The DUF5405 domain-containing protein confronts a binder with mixed chemistry: lysines, tyrosines, aliphatic side chains and exposed backbone lie close together on its strands and helices. An antibody Fv covering this site has to accommodate charged, polar and nonpolar groups at once. All structures and outcomes here are computational predictions, and none has been tested experimentally.

Target sequence: MKIDIGNYRIISDERQFIIQSIGYVTESKVTKKENIGKEKTKNLAYYTSFKNALKYLANKIVLDNDDIKIIMDKLNELERKIDNMEGKHYGRK

Starting Fv: VH: QITLKESGPTLVKPTQTLTLTCTVSGFSLTSNNVHWIRQPPGKALEWLGVILYEGNANYNAAFMSRLTITKDNSKNQVVLTMNNMDPVDTATYYCARGDGDHTAFFYWGQGTLVTVSS VL: DIQMTQSPSSLSASVGDRVTITCKASQDIQESVAWYQQKPGKAPKLLIYDAYKRNTGVPDRFSGSGYGTDFTFTISSLQPEDIATYFCQQSHDPPLTFGQGTKLEIK

Modelled complex:
């Protein structure tokens, strides 16, 4: 399962839901040219509940944006993607 | 100015429970994650876990059975509780924060040395 | 868990020397490496994040590079105040893990 909103992604495996930030390697004096354009990801949070993963992401959208129109557009996009899918849940202590 | 400061006991007996408090200033716990990291004397840093801004915690599996991290957003406090302390848990304990989406630690507390001994 | 293997474990160099420390990740972590300086009795100080980006206030003599599994940290001209222990850290996947450190001394 994979949901992309802006620079963020929720992915799932057999056990958990993972919130990632997504970016791409850009040119710099120290960057090898063969690496430019490669995806870079960071795992920000792990959840055993899809609801909690969505809560993290929704809050991140609100925190990262100053424009209510942009916030609402991204939240509506997230809602549409959720309506079209099934998710997996894993227990968390 | 962003600051973090650890407080709590400096001496704990084996089997006792350690409780440490990280008091933060200059940022909100409702929009920032806070991590706990420890360093045994002369050894590498060990990541213990994080309290996420929305309220859940993630833990290093090695400590998960005896570790709880909680927070009080209104008091600007993050609390680490570690049960069943052992002499091998002697370490300097830090709270730390990233910046934006980075989980490299841009801000550190001064650290507090906790000695576990009879 | 991602293991970070750092080398050398200790290093002795003269003022003005170019110093290089390496760190190898047990799996692909892309650019997600940070480098810290730690002086005795002090908290670590972040110098480099995302392999090559300098933190605010970090002098130009400190630099980093790498992608994937092999990472390099360089001090271009060693200064007396650079005596410290240096650590790498992967920020790719929890549990976040650190190298064992390189103790840097001045000859």
């Amino acid at each position: 399962m994979k949901i992309d909103i802006g620079n963020y992604r929720i992915i799932s495996d057999e056990r958990q839901f993972i919130i990632q930030s997504i970016g791409y390697v850009t040119e710099s004096k120290v960057t090898k040219k063969e690496n430019i354009g490669k995806e870079k990801t960071k795992n920000l949070a792990y959840y055993t509940s899809f609801k909690n993963a969505l809560k993290y992401l929704a809050n991140k959208i609100v925190l990262d944006n100053d424009d209510i129109k942009i916030i609402m557009d991204k939240l509506n996009e997230l809602e549409r993607k959720i309506d079209n899918m099934e998710g997996k849940h894993y227990g968390r202590k | 100015q962003i600051t973090l400061k650890e407080s709590g006991p400096t001496l704990v007996k084996p089997t006792q429970t350690l409780t440490l408090t990280c008091t933060v200033s200059g940022f909100s716990l409702t929009s920032n994650n806070v991590h706990w990291i420890r360093q045994p004397p002369g050894k590498a840093l060990e990541w213990l876990g994080v309290i996420l801004y929305e309220g859940n915690a993630n833990y290093n599996a090695a400590f998960m059975s005896r570790l709880t991290i909680t927070k009080d957003n209104s008091k600007n406090q993050v609390v680490l509780t570690m049960n069943n302390m052992d002499p091998v848990d002697t370490a300097t304990y830090y709270c730390a924060r990233g910046d934006g989406d980075h989980t490299a630690f841009f801000y550190w507390g001064q650290g507090t040395l906790v000695t576990v001994s009879s | 868990d991602i293991q970070m293997t750092q080398s050398p474990s200790s290093l002795s160099a003269s003022v003005g020397d170019r110093v290089t420390i390496t760190c190898k990740a047990s799996q692909d972590i892309q650019e997600s490496v940070a480098w810290y300086q730690q002086k005795p009795g002090k908290a670590p100080k972040l110098l480099i994040y995302d392999a090559y980006k300098r933190n605010t206030g970090v002098p130009d003599r400190f630099s980093g590079s790498g992608y994937g599994t092999d990472f390099t940290f360089t001090i271009s001209s060693l200064q007396p105040e650079d005596i410290a222990t240096y650590f790498c850290q992967q920020s790719h996947d929890p549990p976040l893990t650190f190298g064992q450190g390189t103790k840097l001394e001045i000859k």

Binder residues are marked HC (heavy chain) or LC (light chain), and unmarked residues belong to the target. Numbering runs sequentially along each chain. Each design makes one swap in the best sequence so far, called the incumbent, and is compared with it.

HC His102Glu, in CDR-H3, is predicted to bind better. The histidine hydrogen-bonds to target Lys42, whereas glutamate forms a salt bridge with it. A full negative charge probably suits the lysine better than a largely neutral ring does. This design becomes the incumbent.

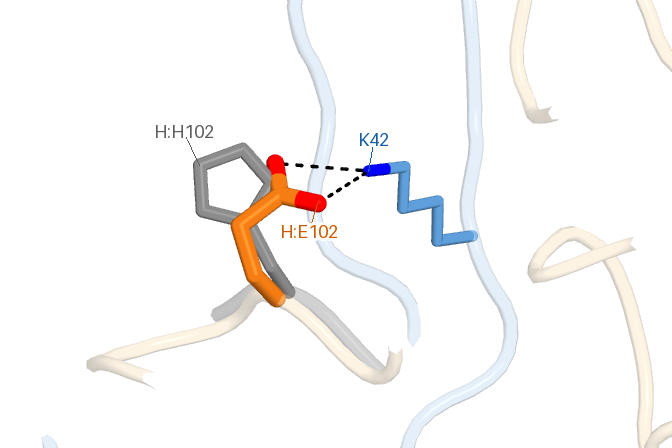
HC His102Glu beside target Lys42, with the old side chain gray, the new one orange and the target blue. Throughout, dashed lines are the polar contacts of just the one model drawn; the description keeps to bonds found in a majority of the models.

HC Leu52Gly, in CDR-H2, is expected to hurt greatly. Leucine rests against target Ala45, Tyr47 and Tyr56, and with glycine the Fv cannot be placed reliably. Removing the side chain presumably leaves this nonpolar patch uncovered and may loosen the loop.

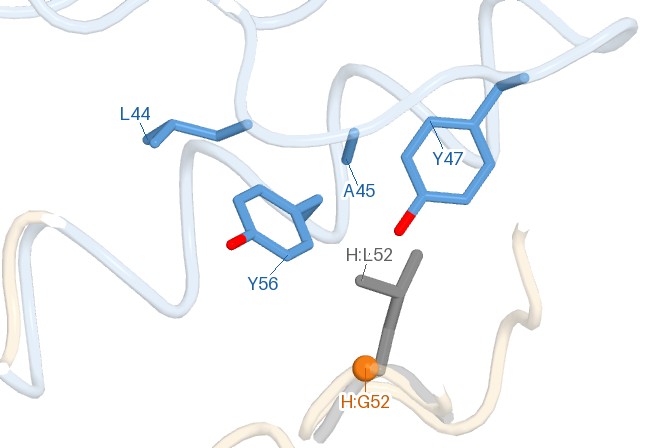
HC Leu52Gly laid onto the incumbent's pose, with target Leu44, Ala45, Tyr47 and Tyr56.

For HC Leu52Met, the predicted effect is strongly negative. Methionine keeps Ala45 and Tyr47 but loses Tyr56, and the Fv shifts, breaking the contacts of HC Ser31 with Leu63 and HC Asn33 with Tyr56. Leucine's branched shape appears to matter as well as its hydrophobicity.

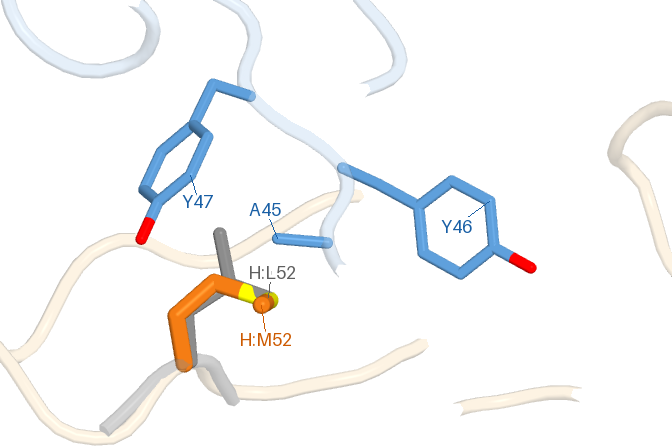
HC Leu52Met with target Ala45, Tyr46 and Tyr47, the old binder laid onto the new pose.

HC Glu54Leu, in CDR-H2, is predicted to stabilize the complex. Glutamate hydrogen-bonds to target Tyr47 and touches Tyr56. Leucine instead lies along the helix at Lys55, Tyr56 and Asn59, while HC Asn56 takes over the bond to Tyr47. The likely gain is nonpolar contact that still leaves the tyrosine a polar partner. The swap is carried forward.

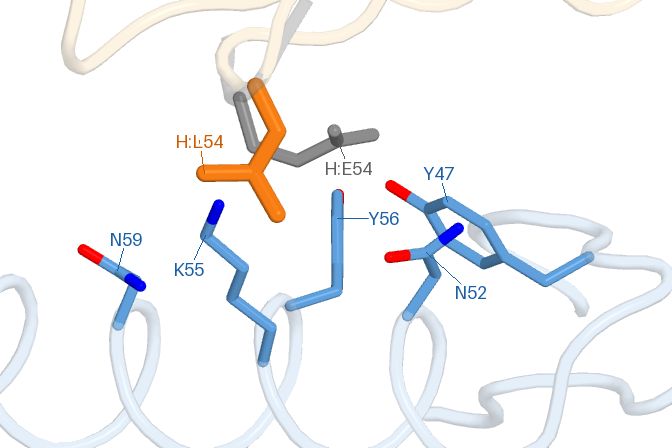
HC Glu54Leu among target Tyr47, Lys55, Tyr56 and Asn59.

With HC Asn58Val, in CDR-H2, the Fv is predicted to bind far worse. Valine still touches target Tyr46 but cannot reproduce asparagine's hydrogen bond to its backbone, which may be left without a partner. LC Asp93 and LC Pro94 also lose their packing against Asn43.

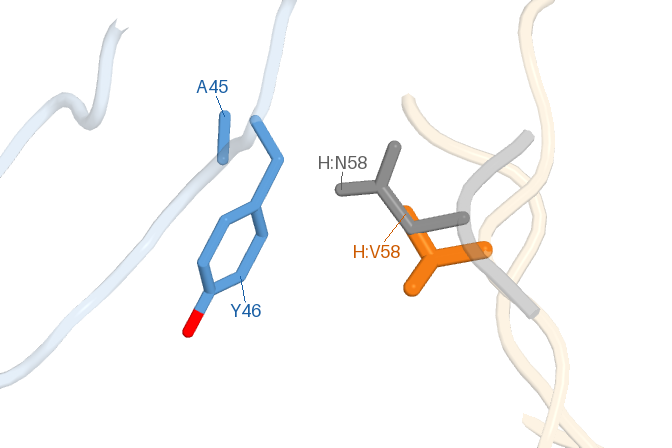
HC Asn58Val next to target Ala45 and Tyr46.

HC Leu54Tyr is predicted to destabilize the complex severely. Tyrosine reaches the same three helix residues as leucine, but the bond from HC Asn56 to Tyr47 disappears. The ring may be too bulky here, although the contacts do not fully explain so large a penalty.

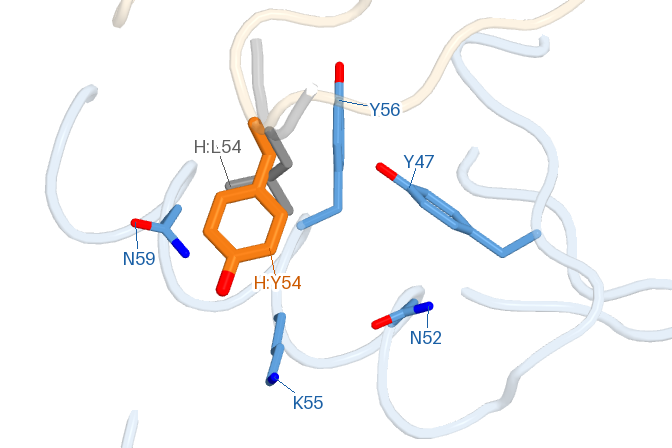
HC Leu54Tyr among target Tyr47, Lys55, Tyr56 and Asn59.

HC Leu54Val is expected to hurt. Valine retains target Tyr56 and Asn59 but falls short of Lys55. Together with the tyrosine design, this suggests that a medium-length aliphatic side chain fits the helix best.

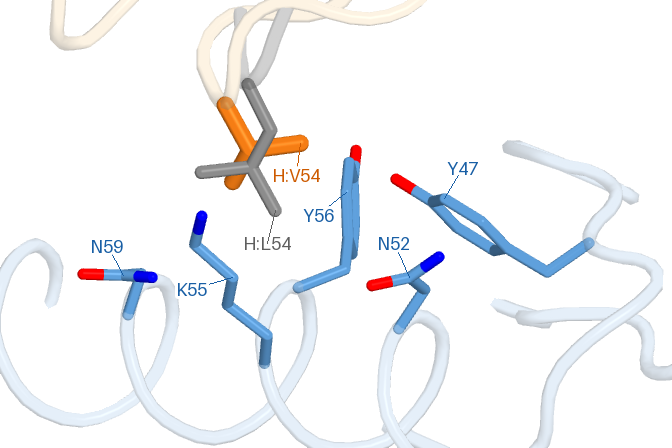
HC Leu54Val with target Tyr47, Lys55, Tyr56 and Asn59.

The predicted effect of LC Tyr52Gln, in CDR-L2, is negative. Tyrosine covers Ser28 and Val30 in a target loop, while glutamine meets only Val30. New contacts from LC Glu31 to Lys40 and LC Tyr67 to Lys38 apparently do not make up for the ring's broad surface.

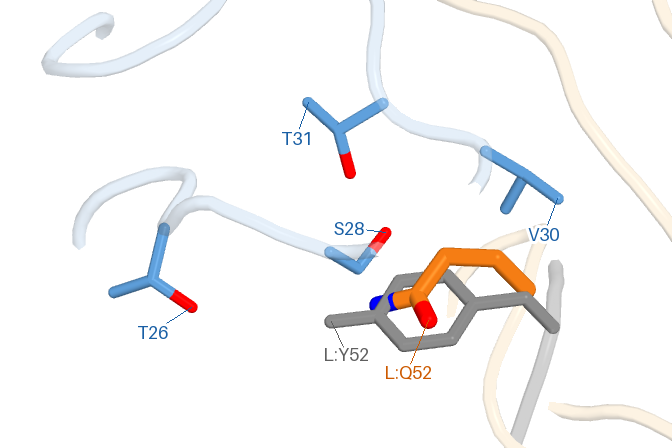
LC Tyr52Gln beside target Thr26, Ser28, Val30 and Thr31.

LC Ser32Lys, in CDR-L1, is predicted to bind much worse. Serine only grazes target Thr41 and Lys42, and the lysine design yields no dependable arrangement of the complex. A long cationic side chain could crowd this spot or repel target Lys40 and Lys42.

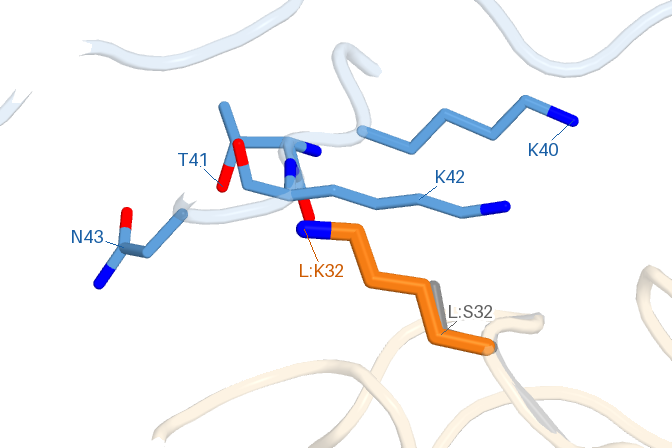
LC Ser32Lys laid onto the incumbent's pose, with target Lys40, Thr41, Lys42 and Asn43.

In CDR-H3, HC Asp101Gln is predicted to destabilize the complex. Glutamine preserves the hydrogen bond to target Tyr8 but gives up packing against Tyr8 and Ser21 and the salt bridge to Lys60. The bridge from HC Glu102 to Lys42 also goes. These losses seem to outweigh both relief from the like charge of Asp64 and new contacts by neighboring loop residues.

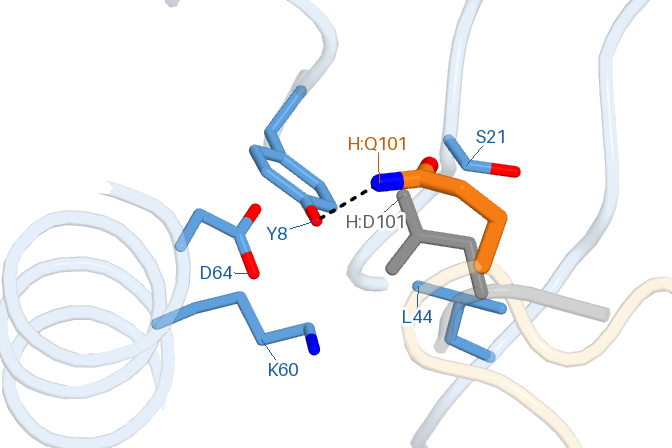
HC Asp101Gln among target Tyr8, Ser21, Lys60 and Asp64.

LC Asp93Ile, in CDR-L3, is expected to hurt badly. Aspartate hydrogen-bonds to target Asn43 and Tyr46, whereas isoleucine touches Ile18 in a shifted complex. The light chain gains some contacts, but the heavy chain loses others at Tyr56 and Leu63. The aspartate's bonds may therefore help keep the whole Fv in register.

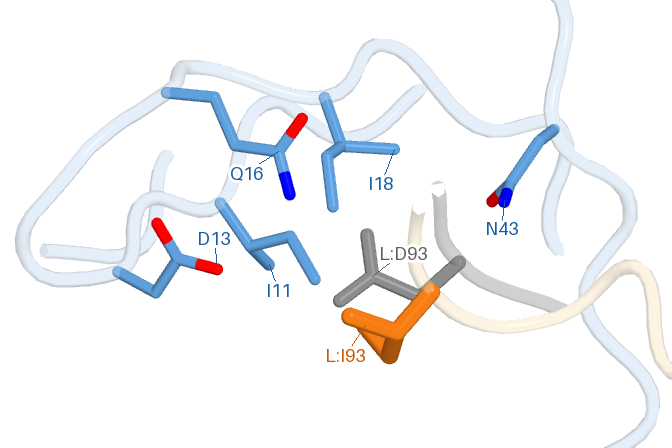
LC Asp93Ile with target Ile11, Asp13, Gln16, Ile18 and Asn43, the old binder laid onto the new pose.

HC Asn56Arg, in CDR-H2, has a strongly negative predicted effect. Asparagine lies against target Tyr47 and hydrogen-bonds to it. With arginine the binding geometry is uncertain, so excess length and positive charge are only possible explanations.

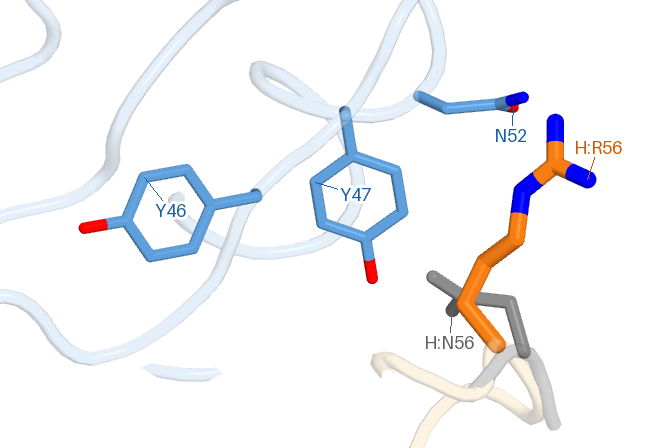
HC Asn56Arg laid onto the incumbent's pose, with target Tyr46, Tyr47 and Asn52.

LC Pro94Met, in CDR-L3, is expected to help. Proline contacts target Asn43 and Tyr46, and methionine only Tyr46, so the contacts alone do not explain the gain. A flexible, sulfur-containing side chain may fit the aromatic ring more closely. This design becomes the incumbent.

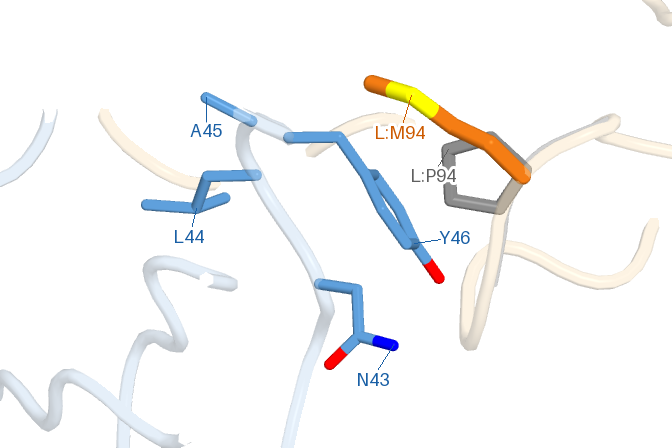
LC Pro94Met alongside target Asn43, Leu44, Ala45 and Tyr46.

The design with HC Asn58Asp is predicted to bind far worse. Aspartate stays against target Tyr46 but loses the backbone hydrogen bond, and HC Leu52 loses contact with Tyr47. Aspartate resembles asparagine in shape yet, like valine, has no side-chain donor, which points to the amide as the important feature.

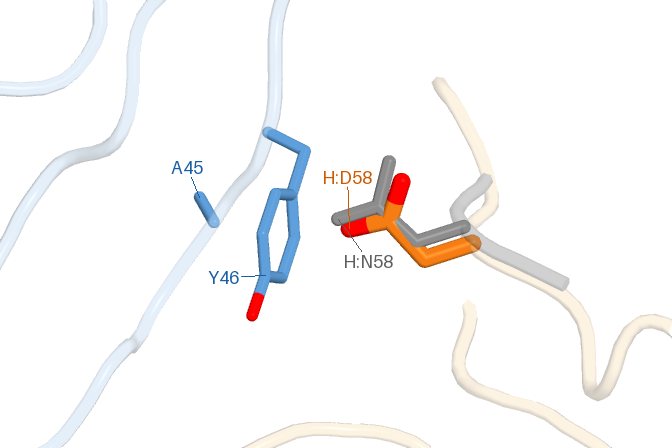
HC Asn58Asp next to target Ala45 and Tyr46.

HC Asn33Tyr, in CDR-H1, is predicted to destabilize the complex greatly. Asparagine hydrogen-bonds to target Tyr56, while tyrosine merely brushes Leu44 and Tyr56. HC Leu52 also parts from Tyr47 and Tyr56, and HC Tyr53 loses its bond to the Tyr56 backbone, suggesting that the larger ring disturbs the adjacent loop's fit.

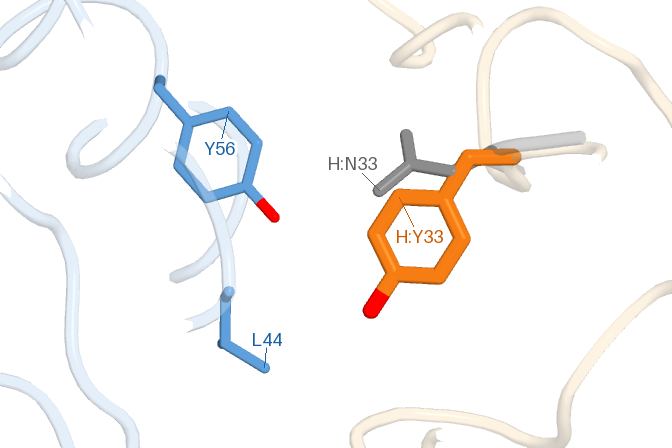
HC Asn33Tyr with target Leu44 and Tyr56.

HC Thr103Gln, in CDR-H3, leaves predicted binding about the same. Threonine makes only marginal contact with target Lys42 and Leu44, whereas glutamine rests on Leu44 and hydrogen-bonds to the Asn43 backbone. The cost of ordering a longer polar side chain may cancel that gain. The incumbent stays.

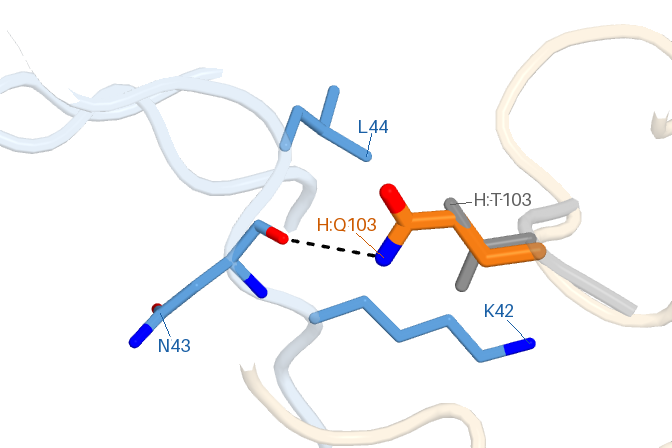
HC Thr103Gln beside target Lys42, Asn43 and Leu44.

For HC Tyr53Phe, in CDR-H2, the predicted effect is roughly neutral. Hydrogen bonds to the target backbone at Tyr56 and Lys60 are lost, but the ring still covers Tyr56, Asn59 and Leu63 and now leans on Lys60. LC Met94 also gains contact with Leu44. The ring seems to matter more than its hydroxyl, and the swap is not kept.

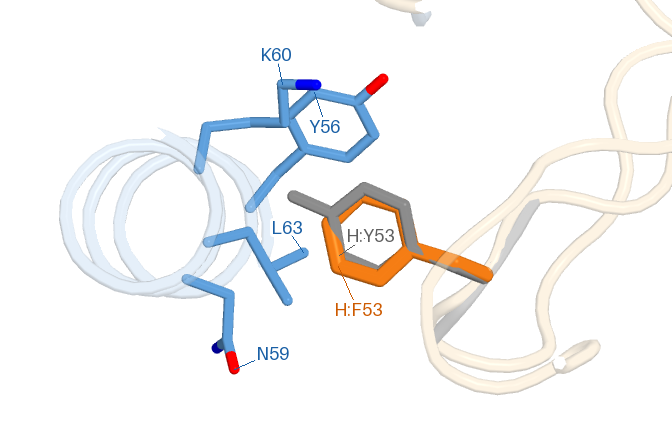
HC Tyr53Phe against target Tyr56, Asn59, Lys60 and Leu63.

HC Gly100Pro, in CDR-H3, is expected neither to help nor to hurt appreciably. Both residues just skim target Lys60, and a salt bridge from LC Asp50 to Lys40 is lost without evident cost. The loop appears to tolerate a stiffer backbone here, and the incumbent keeps its glycine.

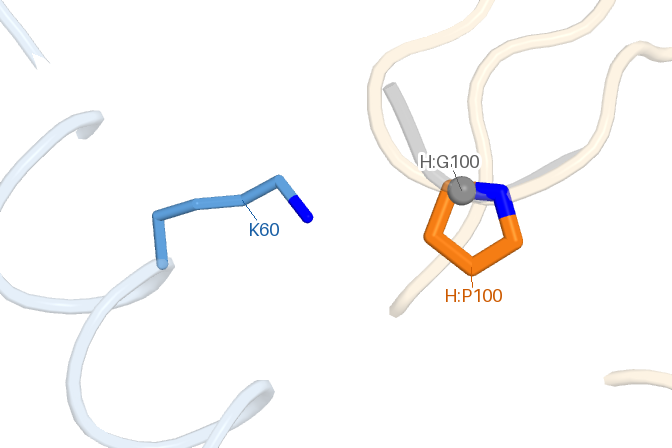
HC Gly100Pro near target Lys60.

The best design overall is HC His102Glu/HC Glu54Leu/LC Pro94Met. It is predicted to bind far better than the starting Fv, and its interface is modelled with confidence.

Final Fv: VH: QITLKESGPTLVKPTQTLTLTCTVSGFSLTSNNVHWIRQPPGKALEWLGVILYLGNANYNAAFMSRLTITKDNSKNQVVLTMNNMDPVDTATYYCARGDGDETAFFYWGQGTLVTVSS VL: DIQMTQSPSSLSASVGDRVTITCKASQDIQESVAWYQQKPGKAPKLLIYDAYKRNTGVPDRFSGSGYGTDFTFTISSLQPEDIATYFCQQSHDMPLTFGQGTKLEIK

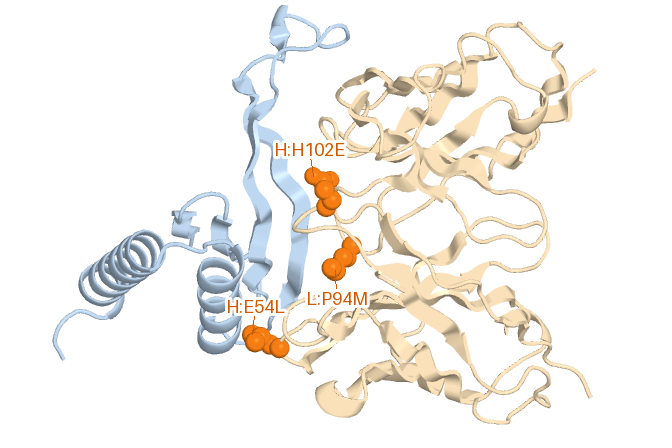
The final complex, with the target pale blue, the binder pale orange and the side chains that differ from the start as orange spheres.

Against this target, the predictions favor acidic side chains facing Lys42 and Lys60, supplied by HC Glu102 and HC Asp101. On the nonpolar surfaces they favor closely fitted shapes: leucine at HC 52 over Ala45, Tyr47 and Tyr56, leucine at HC 54 along the helix, and either tyrosine or phenylalanine at HC 53. The light chain adds methionine at LC 94 against Tyr46 and tyrosine at LC 52 over Ser28 and Val30. Short polar residues appear to set the register, with HC Asn33 bonded to Tyr56, HC Asn56 to Tyr47, HC Asn58 to the Tyr46 backbone, and LC Asp93 to Asn43 and Tyr46.

The predictions disfavor long cationic side chains at LC 32 and HC 56, bulky rings at HC 33 and HC 54, and swaps that remove the hydrogen bonds of HC 58 or LC 93. Even conservative changes, such as methionine at HC 52 or aspartate at HC 58, carry large predicted costs, whereas HC 100 and HC 103 accept the swaps tried without gaining from them.